The target is a bacterial DUF968 domain-containing protein. Its binding site combines a largely hydrophobic helical face, edged with acidic side chains, and a neighbouring loop that presents a phenylalanine and stretches of open backbone.

Target sequence: MRKADKSHMNRIAEIGCILCDHLGYGRTPAHLHHIREGQGMSQRASNFLVVPLCPEHHQGNSGVHGLGEKGFYTRYKLSELDLLAMTIEKLYDNIR

The binder is a nanobody, which starts as: QVKLEESGGGSVQTGGSLRLTCAASGRGIIIYFLGWFRQAPGKEREFVSGIFILIDVPGYADSVKGRFTISRDNAKNTVDLQMNSLKPEDTAIYYCAAIVRSLDPPNSRARMYWGQGTQVTVSS

A model of the two together, with the target as the first chain:
């Protein structure tokens, strides 16, 4: 893993779950989710495209894996790319 | 408003090269990300390459590592994608993508914006 990738992923993890933040649930511990949106038949996306999600929003019945891409959008009106945009904005705000 | 303009697409033979350029423009904006996604007919759109502006570090999909190189000019809101050793599997519409926040109104959320796309065709 490149040093820049490791530093990026660490900063992302420190945000906490980006969906909990959006929903107003406060800060929750998060795992890094490699975005599946924008992946074809190839391997998973690089460590570059990650968003922080708590276990429930990552793997649970109300999360990206449990609901699938369409179900997640239907429930939250957010795609994985929207989560990425929110993550990057939050990262920028934390640096400033 | 935010405008994304792609250029550089076209047709080449297997093993050839193309260079794509995307220019982002707009008044009162912050650009967090510039990059490319691509979509072949009948397939889902997939990430190709991009740069997160805050860290100035490029990222690549595994399928293009070692063949494609993304770069930007720090003085400009442009990115170039140099595509070498092209394969028929690289045939797709390539879309410039940007994560941009408008400063007017001041409470705007960052959003993903897309260009119109440019066709890349790699023949056998």

Residues are numbered sequentially along each chain, not by an antibody scheme. Every structure and every effect on binding described here is computed rather than measured.

At the start, the binder's Phe33, Phe47 and Phe52 gather around the target's loop residue Phe48. Its Tyr32, Leu54 and Ile99 cover the helical face, and its Arg101 forms salt bridges with target Glu89 and Asp93. Each new design is made from, and compared with, the best one so far, called the parent.

Due to p.Phe33Arg in CDR1, the predicted interaction is severely undermined. The parent's Phe33 rests against target Phe48, whereas the arginine design cannot be placed reliably on the target. The likely cost is burying a charge in a hydrophobic cluster with nothing to neutralize it.

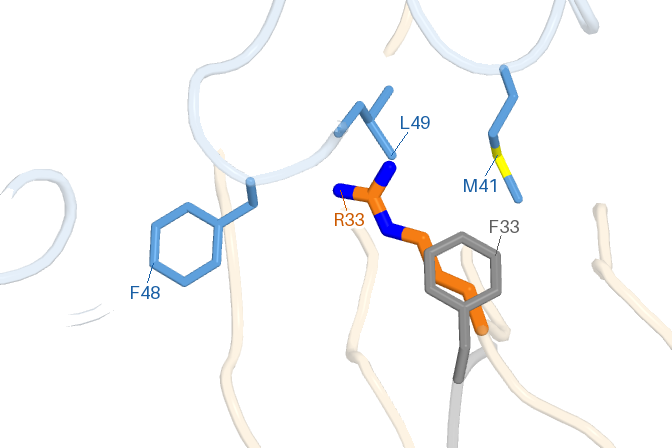
The p.Phe33Arg substitution, with the old side chain in gray, the new one in orange, and target Met41, Phe48 and Leu49 in blue. These views use one predicted model apiece and draw its polar contacts as dashes; some don't hold up in repeat predictions, and the text doesn't count them.

It seems from the model that the p.Tyr32Phe variant binds the target more strongly than the parent. Either ring at this CDR1 position lies against target Ile88, Glu89 and Tyr92, and binder Arg101 now also packs against Glu89. Dropping the hydroxyl may let these neighbours settle more closely in this setting. This design becomes the parent.

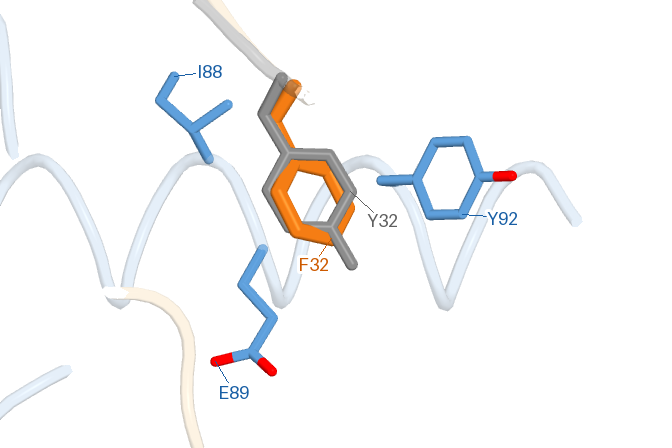
The p.Tyr32Phe substitution beside target Ile88, Glu89 and Tyr92.

Versus the parent, p.Val57Ile in CDR2 is predicted to bind about equally well. Valine only grazes target Phe48, while the longer isoleucine reaches target Ala4. So small a contact apparently adds little, and valine stays.

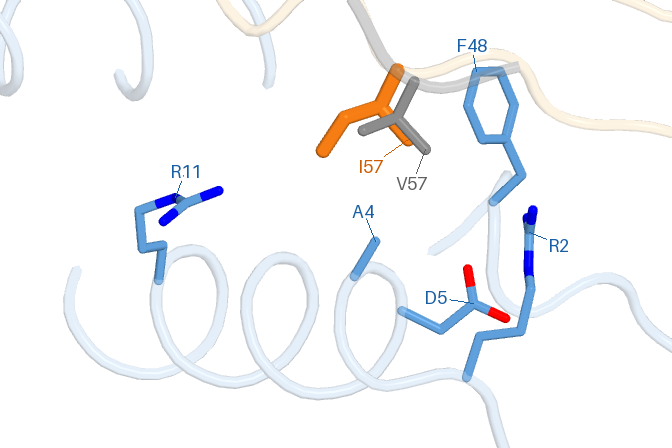
The p.Val57Ile substitution near target Ala4, Asp5 and Phe48.

Scoring p.Phe52Leu in CDR2 suggests better predicted binding to the target. Leucine gives up the ring's contact with target His8 but keeps those with Phe48 and Ile88, and binder Ile55 comes to rest on target Tyr92. A smaller hydrophobic side chain may let the loop sit more comfortably against the helix. Leu52 is carried forward.

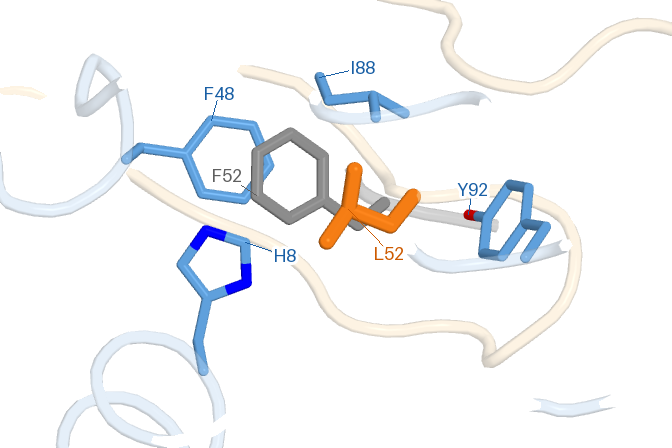
The p.Phe52Leu substitution among target His8, Phe48, Ile88 and Tyr92.

With p.Val57Phe, the modelled strength of the interaction is essentially undisturbed. Where valine hardly reaches target Phe48, the ring meets it along with target Ala4, Asp5 and His8. However, binder Ile55 loses its contact with target Tyr92, which may offset the gain. The parent is kept.

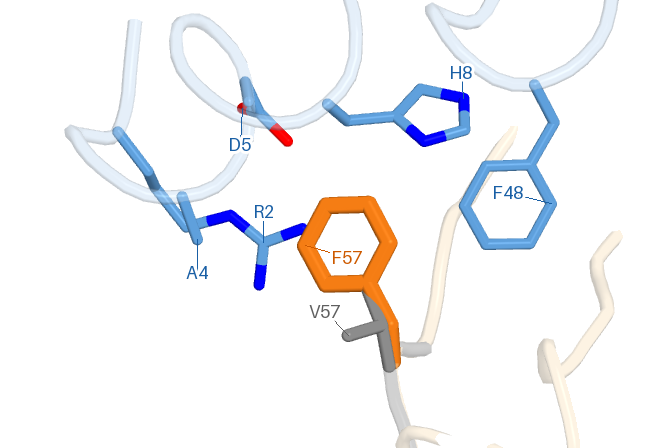
The p.Val57Phe substitution with target Ala4, Asp5, His8 and Phe48.

In the prediction, the p.Arg101Ile variant seems to bind far less strongly than the parent. This CDR3 substitution removes a salt bridge to target Glu89, and no dependable binding arrangement emerges. This parent probably relies on that charge pair, which isoleucine cannot supply.

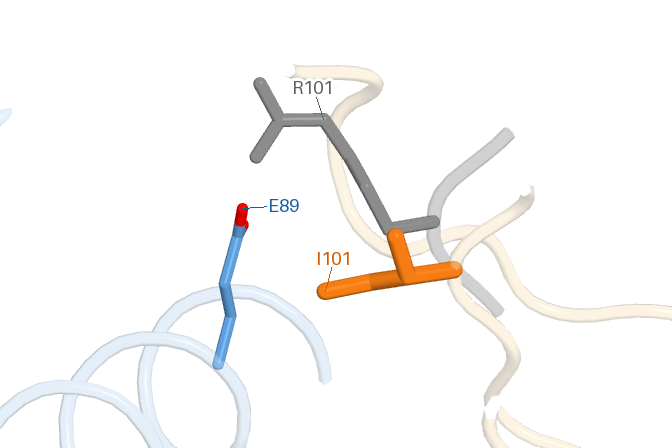
The p.Arg101Ile substitution beside target Glu89.

Versus the parent, p.Ala110Lys in CDR3 is expected to bind worse. Alanine sits against target Glu89 and hydrogen-bonds to it through the backbone, while lysine, despite its complementary charge, finds no lasting partner. The binder shifts, bringing its Ile30, Leu54 and Arg111 onto target Tyr92, Ile95 and Ala85, respectively, and taking its Ile55 off Tyr92. The new contacts apparently do not repay the loss of alanine's close fit.

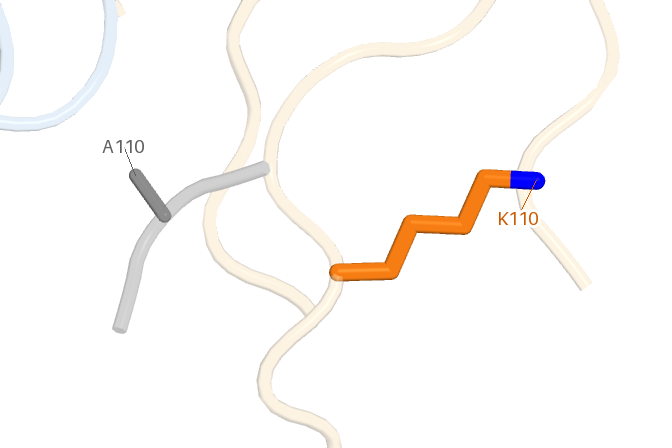
The p.Ala110Lys substitution, with the old binder laid onto the new pose and no target residue near enough to draw.

Scoring p.Leu54Phe, p.Ile99Thr and p.Arg101Leu together suggests poorer predicted binding. In CDR2, Phe54 extends leucine's contact with target Tyr92 to Leu91 and Ile95. In CDR3, Thr99 still meets target Ala85 and Ile88, but Leu101 merely brushes target Glu89, with no salt bridge. Elsewhere, binder Phe33 gains target Ile88, and binder Ile55 loses target Tyr92. The missing charge pair is a plausible cause, although the effects cannot be separated. None of the three is kept.

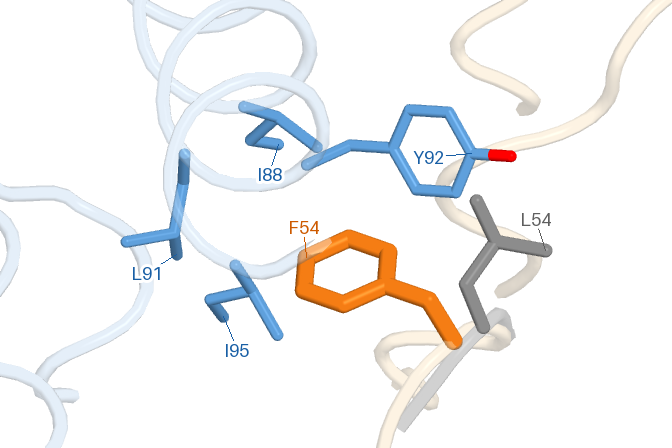
The p.Leu54Phe substitution with target Ile88, Leu91, Tyr92 and Ile95.

Due to p.Gly50Tyr and p.Leu52Phe, both in CDR2, the computed interaction is greatly weakened. In the parent, Gly50 lies just within reach of target Phe48, and Leu52 touches both that ring and target Ile88. The variant has no trustworthy placement. Since earlier designs accommodate Phe52, suspicion falls on the bulky tyrosine, alone or crowded by the second ring.

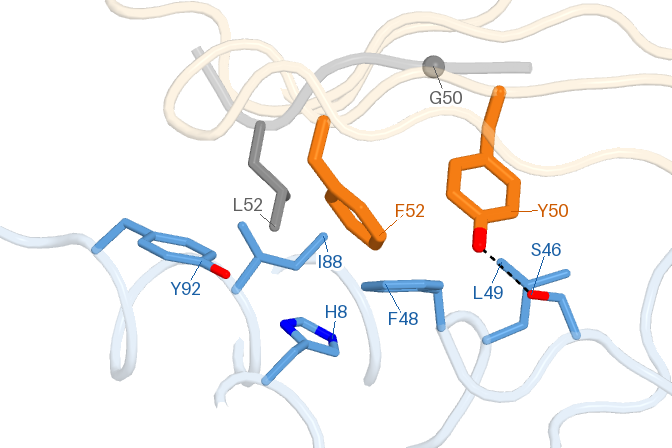
The p.Gly50Tyr and p.Leu52Phe substitutions near target His8, Phe48, Leu49 and Ile88.

It seems that the CDR3 variant with p.Ile99Thr and p.Arg109Pro binds much less strongly than the parent in the model. Threonine keeps isoleucine's contact with target Ala85 but loses Ile88. Proline still touches target Met86 but forfeits arginine's salt bridge to target Asp82, and it may also constrain the loop. Binder Phe33 gains target Ile88, while binder Glu44 approaches the like-charged target Glu69. Poorer packing and poorer charge pairing could both contribute.

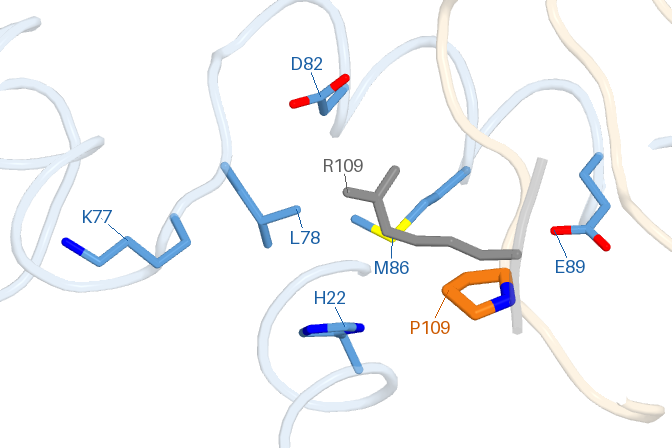
The p.Arg109Pro substitution near target Lys77, Asp82 and Met86.

Versus the parent, p.Ala110Leu is predicted to bind far worse. Alanine's snug, hydrogen-bonded contact with target Glu89 gives way to a complex too uncertain to interpret. With both lysine and leucine disfavored, the problem is probably size: a small side chain lets the backbone approach the target.

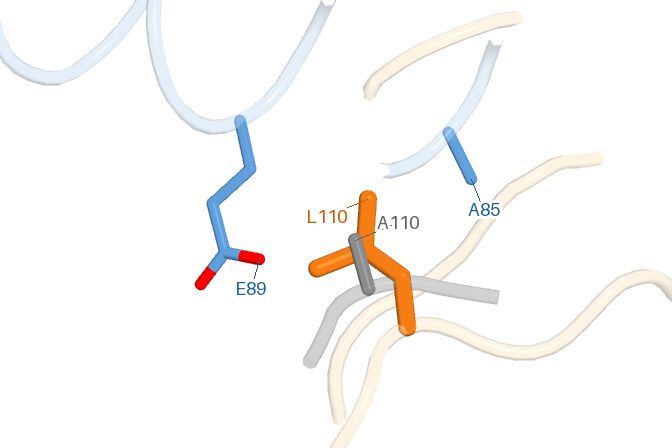
The p.Ala110Leu substitution beside target Ala85 and Glu89.

Scoring p.Phe32Ser points to much poorer predicted binding. In the current parent, the ring lies across target Glu89 and Tyr92, and without it the model finds no convincing fit. Serine is presumably too small and polar to cover a surface that either tyrosine or phenylalanine can span.

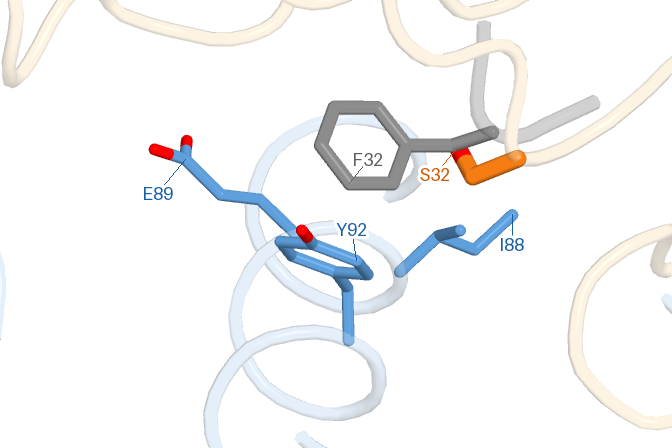
The p.Phe32Ser substitution with target Ile88, Glu89 and Tyr92.

Due to p.Gly50Ser, the modelled interaction is sharply undermined. Serine, like glycine, only skims target Phe48, but binder Phe33 and Phe47 both lose their hold on that ring. Glycine's value seems to be the room it leaves for its neighbours, which would also explain the result with tyrosine.

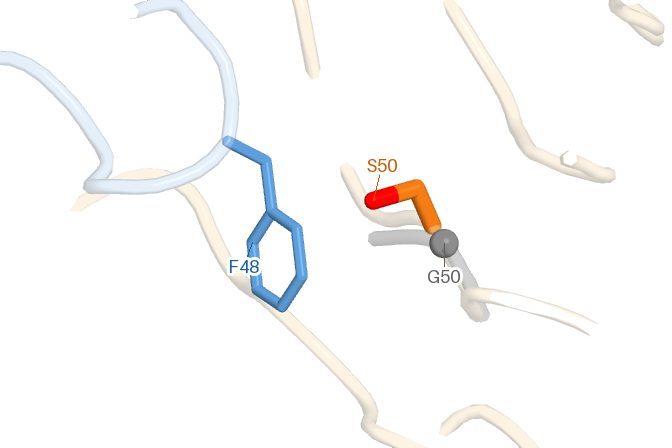
The p.Gly50Ser substitution beside target Phe48.

The variant combining p.Ile30Arg and p.Phe33Leu in CDR1 seems, by prediction, to bind more strongly than the parent. Ile30 has no steady partner, whereas Arg30 forms a salt bridge with target Glu89. Leu33 keeps the contact with target Phe48 and adds Leu49, preserving the hydrophobic character that arginine lacks at this position. Binder Arg45 also gains a hydrogen bond to the backbone of target Gly38, and binder Leu54 and Ile55 reach target Glu89 and Ile95, respectively. Both substitutions pass into the new parent.

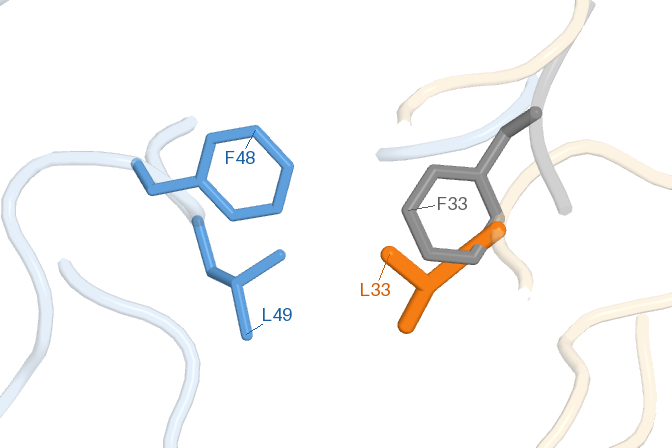
The p.Phe33Leu substitution with target Phe48 and Leu49.

Versus this parent, the reversion p.Arg30Ile is computed to bind about as well. The salt bridge from position 30 to target Glu89 disappears, as do the contacts of binder Leu54 with Glu89 and of binder Arg101 with target Ala85. Because this design retains Leu33, it points to that leucine as the main source of the preceding gain. An exposed salt bridge can be worth little, since water already satisfies both charges. The parent, with Arg30, remains in place.

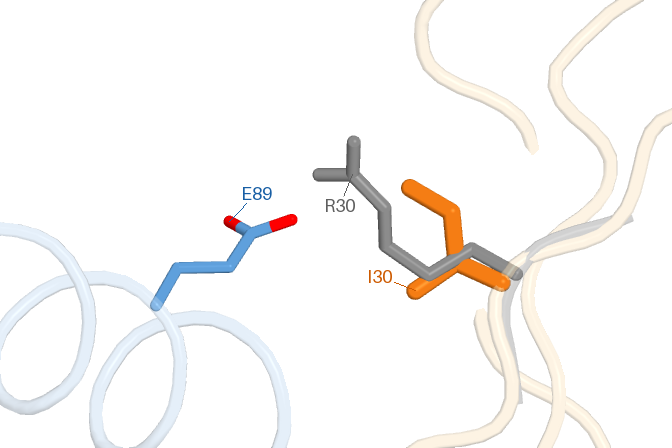
The p.Arg30Ile substitution beside target Glu89.

Scoring p.Phe32Tyr, p.Val57Phe and p.Arg101Ile together suggests better predicted binding. Tyr32 keeps the ring's contacts with target Ala85, Ile88 and Glu89 and adds a hydrogen bond to Glu89. Phe57 touches target His8 and Phe48, as valine does in this parent, and also reaches Ala4. Ile101 loses the salt bridge to target Glu89 and only grazes Ala85. Elsewhere, binder Phe47 loses a backbone hydrogen bond to target Gln39 and its contact with Leu49, and binder Leu54 leaves target Glu89.

On its own in an earlier parent, p.Arg101Ile is very damaging. Here binder Arg30 and Tyr32 both engage target Glu89, which may make Arg101 dispensable, although no single substitution can be credited with the gain. All three are kept.

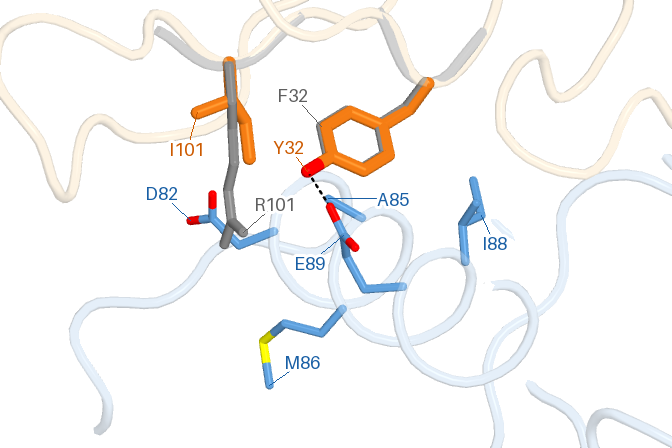
The p.Phe32Tyr and p.Arg101Ile substitutions near target Ala85, Ile88 and Glu89.

This design is the best overall, with a confidently modelled interface and far better predicted binding than the start. It carries p.Ile30Arg, p.Phe33Leu, p.Phe52Leu, p.Val57Phe and p.Arg101Ile, with position 32 back to its original tyrosine.

Final sequence: QVKLEESGGGSVQTGGSLRLTCAASGRGIRIYLLGWFRQAPGKEREFVSGILILIDFPGYADSVKGRFTISRDNAKNTVDLQMNSLKPEDTAIYYCAAIVISLDPPNSRARMYWGQGTQVTVSS

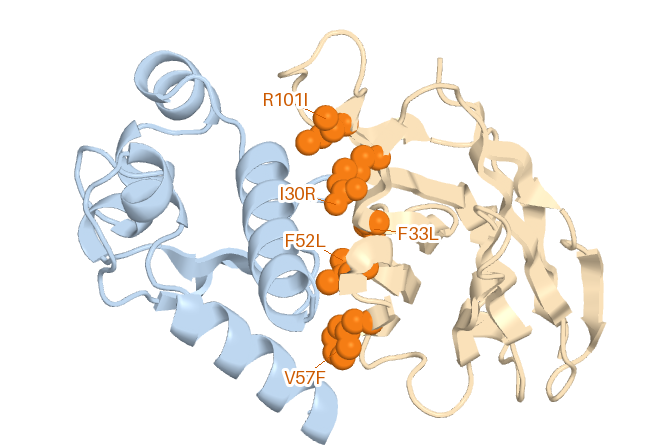
The whole final complex, with the target in pale blue, the binder in pale orange, and side chains that differ from the start as orange spheres.

Against this target, the predictions favor a hydrophobic but uncrowded pocket around target Phe48. Binder Leu33, Phe47, Leu52 and Phe57 line it, with leucine preferred to phenylalanine at 33 and 52, and glycine at 50 leaving room. Position 57 is more forgiving, accepting valine, isoleucine or phenylalanine. On the helical face, they favor an aromatic ring at binder position 32, while the hydrophobic Leu54 and Ile55 cover the target from Ile88 to Ile95.

The target's acidic residues appear to need polar partners. In the best design, target Glu89 is met by binder Arg30 and Tyr32, and target Asp82 by binder Arg109 and the backbone of the small Ala110. Framework residues 44 to 47 of the binder, never varied here, hold the target's loop. The predictions argue against a charge at binder position 33, a side chain at 50, a small polar residue at 32, bulk at 110, and removing Arg101 when nothing else takes over its pairing with target Glu89.